Client: The target is Ran guanine nucleotide release factor from Dictyostelium.

Target sequence: MTSNFVKRPLYGGAIEISIPERFRDITQFRQVPDHQEVFVDEKSDQSFIVELNEKQSVVDDQAILFHYENLTEELELPKEKSVVLNQRKLTNDELPNFPNNPKYILLAQQKVAKFKESAENTVNLYMLLVRLEKQNTDILIILNDTIEISPASSSKNAQTQTNQSEVEALFLNSIKSFKINDYSLFQNN

Starting minibinder: MEETPVIFFNRLMLRYFDNQEEFERWLRSLKSVKSFKREGNRVRVRTRAGLHTYPVYESEEDIR

Here is the predicted structure of the unmutated complex.
């Protein structure tokens, strides 16, 4: 069944993006950090996060890797448990509302152990970076796609098992809709 | 003083600390963190990526 995309107003409507309707905004259940908007689909163990960051002092072509490495540091993820599979510049057709901004996409794979257990989950992480020089802002959009690795055949839970090409297409479709309605958002405290 | 736990939430992850001192030690160990100040159920953290406010809780009941 194809996913139905719905438009989500973010940051009070200053930003909007269409994502599959199966993703729920978790702020109904708990607070999130003030620079983030967080959506979760528990059935598929996927998450969609929009994050506003101060623009980092790094050349454009190195910026998305810089942000990814910051993320892995915060996760305390050893470098042998993370691999960047692909990174590239986005075309204007892929992000049409930002034709004059540096924009990049990254795909990484992480092996993350639950708590203090030796069992690891594999996560595919898709990251968009858009740099807003005039607003001194780096915007990140992140999709986490958990791929279960089970020694006991758990292929049954994969009734909704996603493959990389479907998830990538979903991510590309969502970011294509990404739009800023109110640039005054970026004059925050 | 403070045998009060701290539960820090970021990017869908909860991190548990036995007390404020342990939490602050962890924050200072992160390369990206420049300074921080806790104000009740929030902590303001100055990082390389900006000044961000994160939720903190003192018990699991507070999280729901």
């Amino acid at each position: 069944m194809t996913s139905n995309f719905v438009k989500r107003p973010l940051y009070g409507g200053a930003i909007e993006i269409s994502i599959p309707e199966r993703f729920r905004d978790i702020t109904q259940f708990r607070q999130v950090p003030d620079h983030q908007e967080v959506f979760v689909d528990e059935k598929s163990d996927q998450s969609f996060i929009v994050e506003l960051n101060e623009k980092q002092s790094v050349v454009d072509d190195q910026a998305i890797l810089f942000h990814y490495e910051n993320l892995t540091e915060e996760l305390e993820l050893p470098k042998e448990k993370s691999v960047v599979l692909n990174q590239r510049k986005l075309t204007n057709d892929e992000l049409p509302n930002f034709p004059n901004n540096p924009k990049y996409i990254l795909l990484a794979q992480q092996k993350v152990a639950k708590f203090k257990e030796s069992a690891e989950n594999t996560v595919n992480l898709y990251m968009l970076l858009v740099r807003l020089e005039k607003q001194n802002t780096d915007i990140l959009i992140i999709l986490n796609d958990t791929i279960e690795i089970s020694p006991a055949s758990s292929s049954k839970n994969a009734q909704t098992q996603t493959n990389q090409s479907e998830v990538e297409a979903l991510f590309l479709n969502s970011i294509k809709s990404f739009k800023i309605n109110d640039y005054s958002l970026f004059q925050n405290n | 003083m403070e045998e009060t736990p701290v539960i820090f939430f970021n990017r869908l992850m909860l991190r548990y600390f036995d007390n404020q001192e342990e939490f602050e030690r962890w924050l200072r160990s992160l390369k990206s963190v420049k300074s921080f100040k806790r104000e009740g159920n929030r902590v303001r953290v100055r990082t390389r990526a900006g000044l961000h406010t994160y939720p903190v809780y003192e018990s699991e009941e507070d999280i729901r």

Consultant: All structures and outcomes here are model predictions, untested by experiment.

Client: Can you help me understand how H52→R in the binder affects recognition of the target?

Consultant: Predicted recognition improves. On a binder strand, histidine only packs against target H35. Arginine keeps that packing and hydrogen-bonds to H35, N53 and the L52 backbone, probably thanks to its reach and multiple donors. This candidate becomes the incumbent.

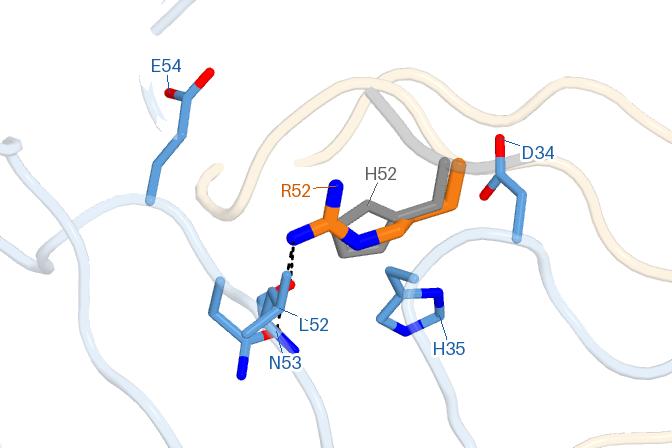
H52→R near target H35, L52 and N53, with the old side chain gray, the new orange and the target blue. Here and below, any dashes link polar atoms that lie close in one sampled model; the description keeps to bonds found in a majority of the models.

Client: Is R48→Y with R52→K likely to gain or lose affinity?

Consultant: Likely to lose it. Loop residue 48 keeps its backbone bond to target Q56 and adds packing there. Lysine retains the H35 packing and N53 bond but drops the bonds to H35 and L52. Either substitution could be responsible, and the incumbent stays.

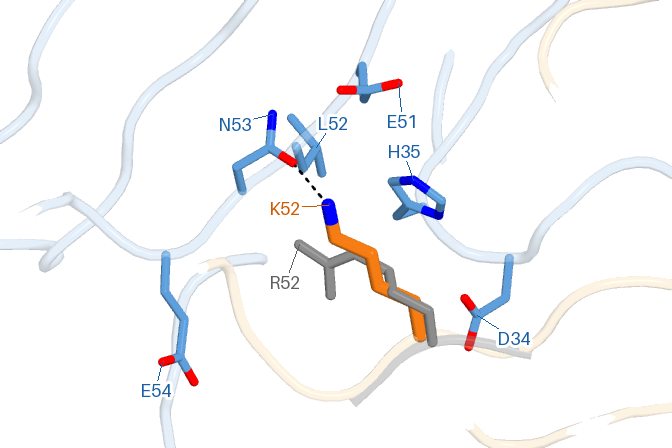
R52→K near target H35, L52 and N53.

Client: Explain what Y57→R does to binding.

Consultant: It impairs predicted binding. The strand tyrosine only grazes target R30 and Q31, and arginine finds no lasting partner. The cost may be indirect: among other shifts, binder N10 loses its bond to target Q36.

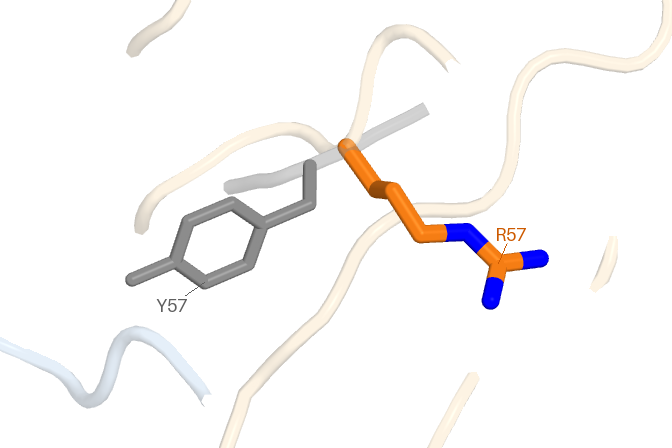
Y57→R, with the old binder laid onto the new pose and no target residue close enough to draw.

Client: Suppose F9→Y were present. Would this be a poorer binder?

Consultant: Yes, a poorer one in the model. Both rings pack from the first strand against target R30, V32 and P33, but packing elsewhere on target F115 and E73 is lost. The hydroxyl may suit this largely nonpolar patch poorly.

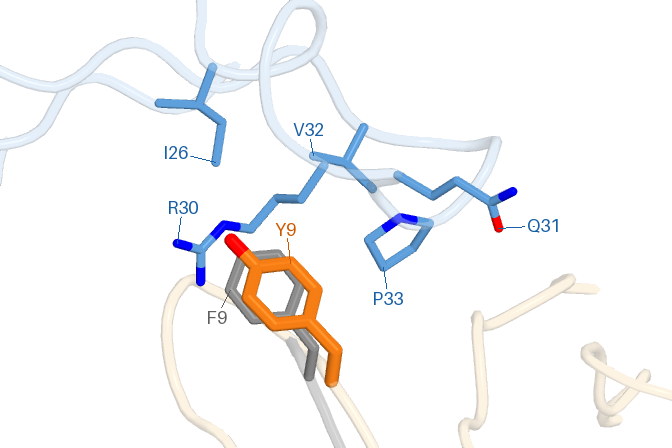
F9→Y near target R30, V32 and P33.

Client: How does Y54→W affect recognition?

Consultant: Predicted recognition suffers greatly. The strand tyrosine rests on target P33 and H35, while tryptophan holds only P33. Binder F9 and A49 also lose packing on target P33 and N53, respectively, suggesting that the larger ring disturbs the fit.

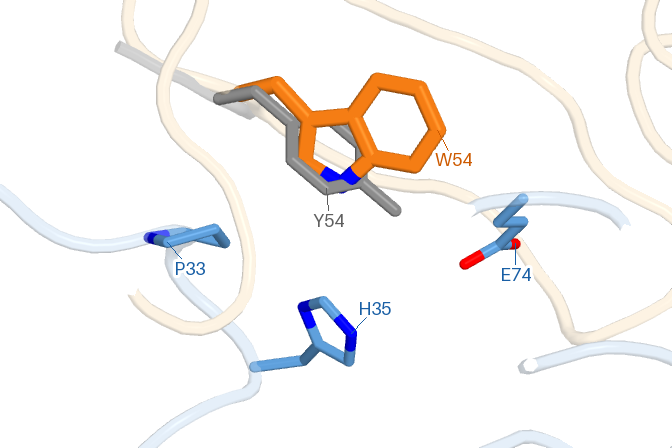
Y54→W near target P33 and H35.

Client: Assess the affinity of A49→W with G50→K.

Consultant: It is likely to fall sharply. In the incumbent, loop residue A49 packs on target N53 and pairs backbones with E54, which G50 just brushes. The candidate has no reliable placement, so crowding by the larger side chains is only a guess.

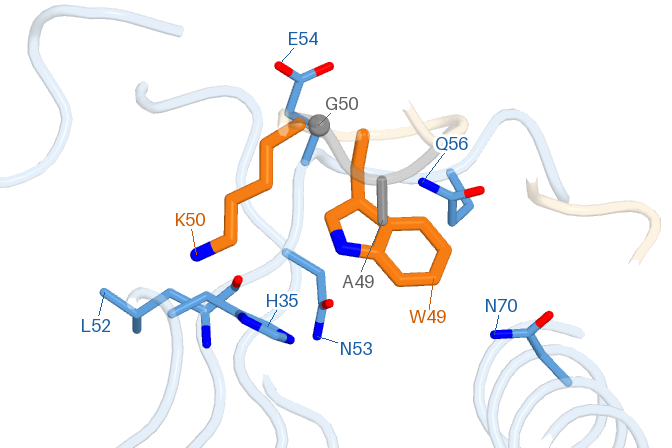
A49→W and G50→K laid onto the earlier design's pose, near target N53, E54 and Q56.

Client: What do N10→L and G50→K do to binding?

Consultant: They severely impair predicted binding, again leaving the pose uncertain. Leucine's side chain cannot make the hydrogen bond that N10 offers target Q36. G50→K is common to both unplaced candidates, so glycine's small size or flexibility may matter, but neither isolates it.

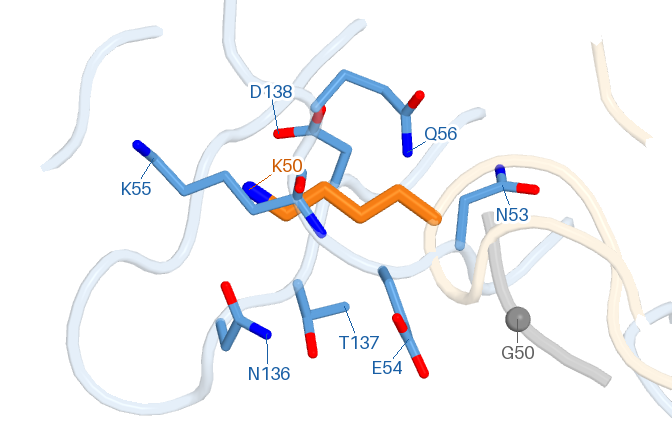
G50→K laid onto the earlier design's pose, near target N53, E54 and Q56.

Client: Would I7→T with L30→I make a poorer binder?

Consultant: Yes, by prediction. Strand residue 7 loses its faint contact with target F115, and loop residue 30 goes from packing on target E73 to skimming it. Isoleucine's earlier branching may fit less well, though the effects cannot be separated.

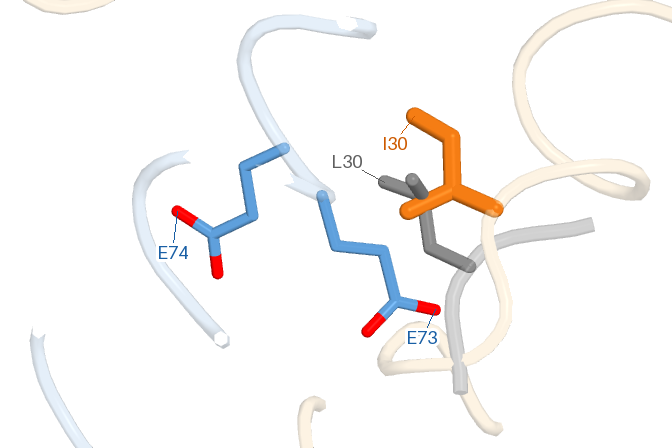
L30→I near target E73 and E74.

Client: I wonder how S32→I with E60→R affects recognition.

Consultant: Recognition is expected to suffer. Both sit in loops, and residue 32 remains marginal to target N70 and E74. E60 packs on target F115 and forms a salt bridge with K116, whereas arginine loses the bridge and most of the packing. The charge reversal is a plausible cause.

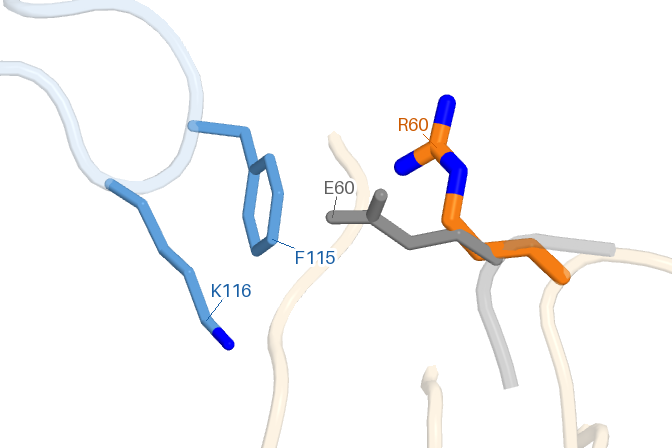
E60→R near target F115 and K116.

Client: Does F9→Y with Y54→F gain or lose affinity?

Consultant: It likely loses a great deal. Residue 9 still packs on target R30, V32 and P33, and residue 54 on P33 and H35, so the contacts don't explain it. F9→Y alone costs less, which suggests that Y54's hydroxyl matters, at least in this combination.

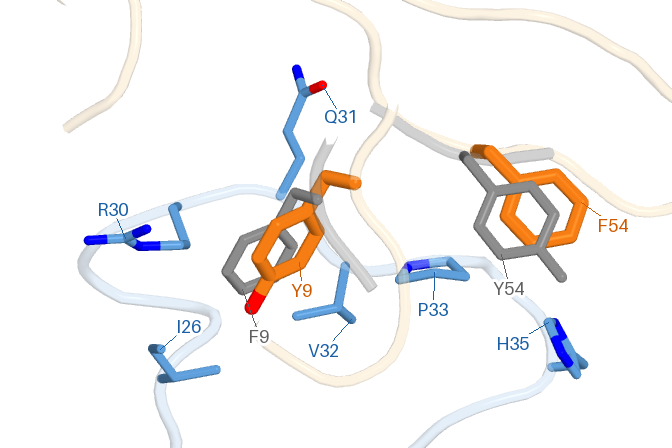
F9→Y and Y54→F near target R30, V32, P33 and H35.

Client: Explain the effect of R48→M.

Consultant: It impairs modelled binding. The backbone bond to target Q56 survives, leaving no clear explanation in the contacts. Arginine's charge may help on this acidic surface, since it forms a salt bridge with target E73 in the starting design.

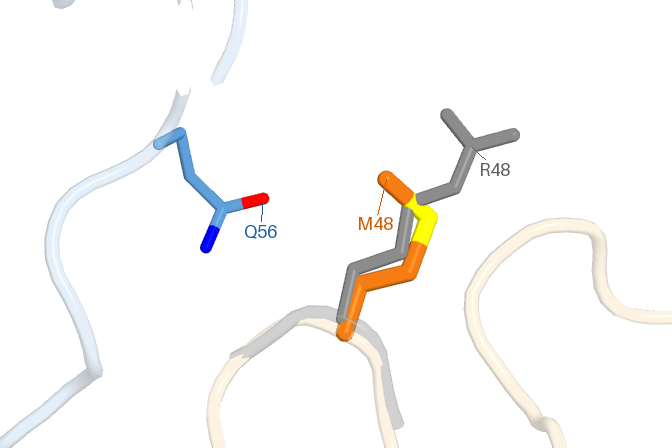
R48→M beside target Q56.

Client: Suppose we had A49→D and R64→M. A poorer binder?

Consultant: Yes, the model expects so. Aspartate keeps alanine's contacts and adds hydrogen bonds to target Q56 and N70, but sits near the similarly charged E74. Repulsion may outweigh those bonds, although the binder's terminal residue also loses its light touch on target F29.

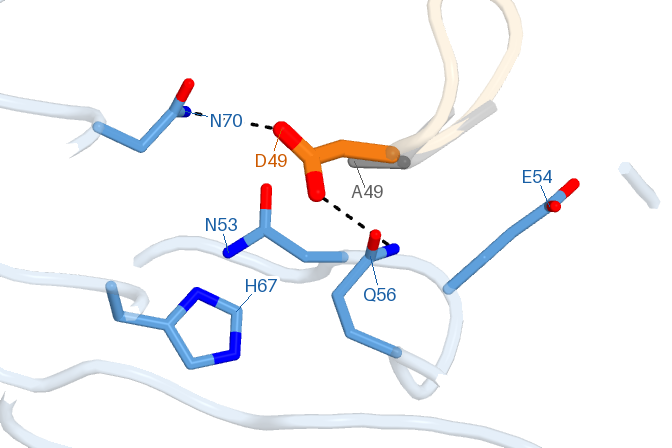
A49→D near target N53, E54, Q56 and N70.

Client: How is recognition with R48→N and Y57→K?

Consultant: It suffers in the prediction. Asparagine keeps the backbone bond to target Q56, while lysine loses tyrosine's glancing contacts with R30 and Q31. Elsewhere, the binder's grip on target Q36, V38 and I49 loosens. Other replacements at each position also lose on their own, so both may contribute.

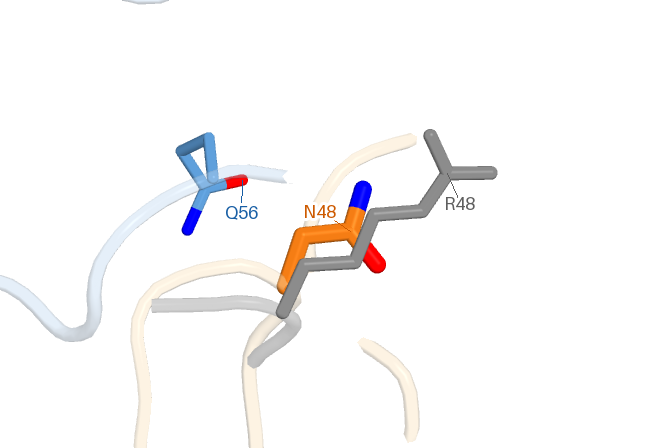
R48→N beside target Q56.

Client: Assess M13→Q with A49→L for affinity.

Consultant: It is likely to gain. On the second strand, glutamine trades methionine's packing on target L75 for fleeting contacts with L75 and K114. Leucine keeps the N53 packing and E54 backbone pairing, and also packs on Q56. That uncharged bulk may offset contacts lost elsewhere, including binder E60's bridge to target K116, but neither substitution is isolated. This pair joins R52 in the incumbent.

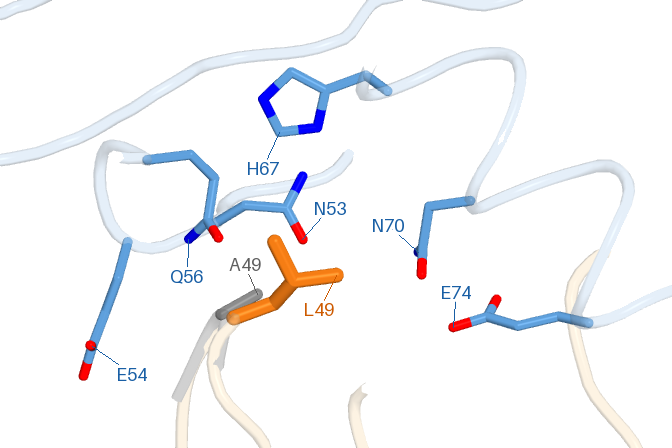
A49→L near target N53, E54 and Q56.

Client: What do L12→D and T53→H do to binding?

Consultant: They enhance predicted binding. Loop residue 12 leaves target V38 and V40 to pack on S47 and I49, with a hydrogen bond to S47, whose hydroxyl suits a carboxylate. Strand residue 53 keeps its bonds and packing with target D34, and binder R11 gains a backbone bond to target Q36. The credit belongs to the pair, and both carry forward.

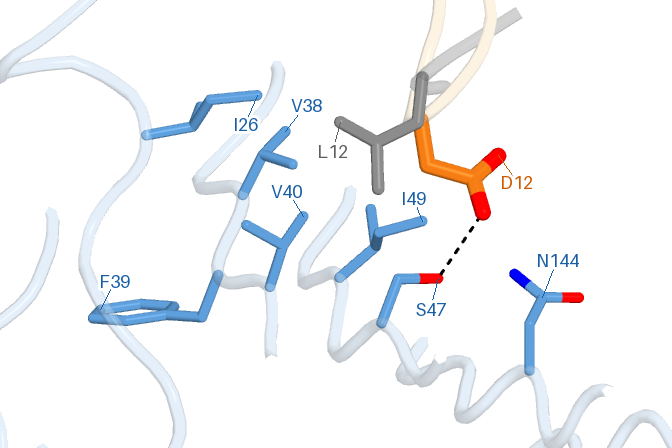
L12→D near target V38, V40, S47 and I49.

Client: Would R11→I with P55→H make it a poorer binder?

Consultant: Yes, a far poorer one by prediction. Loop residue R11 forms salt bridges with target E51 and E74, packs on I49 and L71, and bonds through its backbone to Q36. Isoleucine merely packs on P33 and Q36. At strand position 55, histidine keeps target Q31 but loses proline's packing on V32 and P33. Both losses probably count.

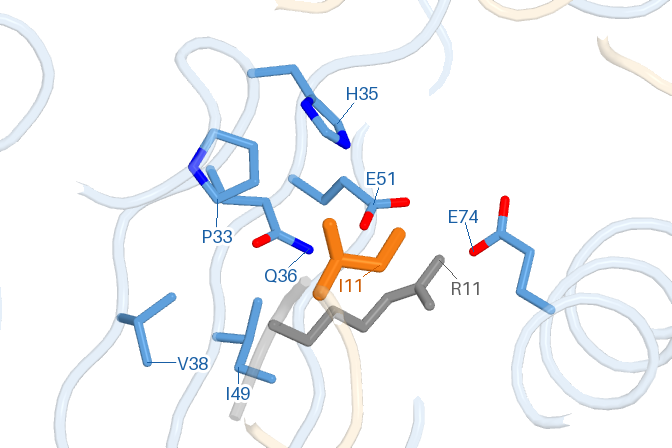
R11→I near target P33, Q36, I49, E51 and E74.

Client: Which design is best overall?

Consultant: The incumbent, carrying L12→D, M13→Q, A49→L, H52→R and T53→H. It is predicted to bind far better than the start, with a confidently modelled interface.

Its sequence: MEETPVIFFNRDQLRYFDNQEEFERWLRSLKSVKSFKREGNRVRVRTRLGLRHYPVYESEEDIR

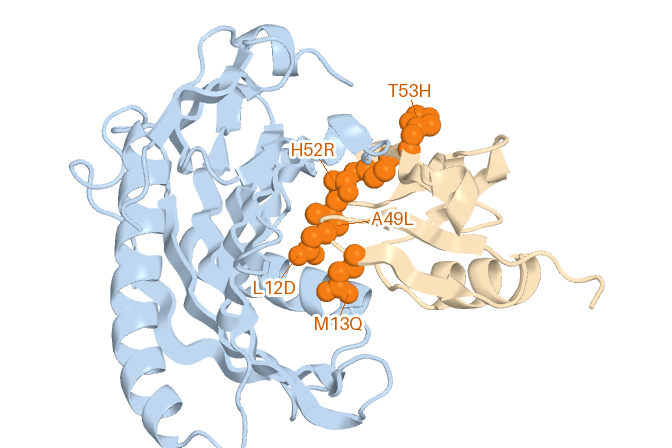
The final complex, with the target pale blue, the binder pale orange and side chains that differ from the start as orange spheres.

Client: What does this target want from a binder?

Consultant: The predictions favor close packing along target R30 to H35, from binder F9, Y54 and P55, with residue 53 pairing backbones with target D34. They favor positive charge facing the target's glutamates: binder R11 at E51 and E74, and R15 at E76.

Hydrogen bonding completes the fit, with binder R52 reaching target H35, L52 and N53, N10 meeting Q36, W26 meeting E76, and D12 meeting S47. At binder position 49, a medium-sized uncharged side chain appears to suit target N53 and Q56.

The predictions argue against a hydroxyl at binder position 9, a larger ring at 54, and replacing R48 or Y57. With less certainty, because these come only in pairs, they also discourage an acid at 49, lysine at 50, positive charge at 60 and losing arginine at 11.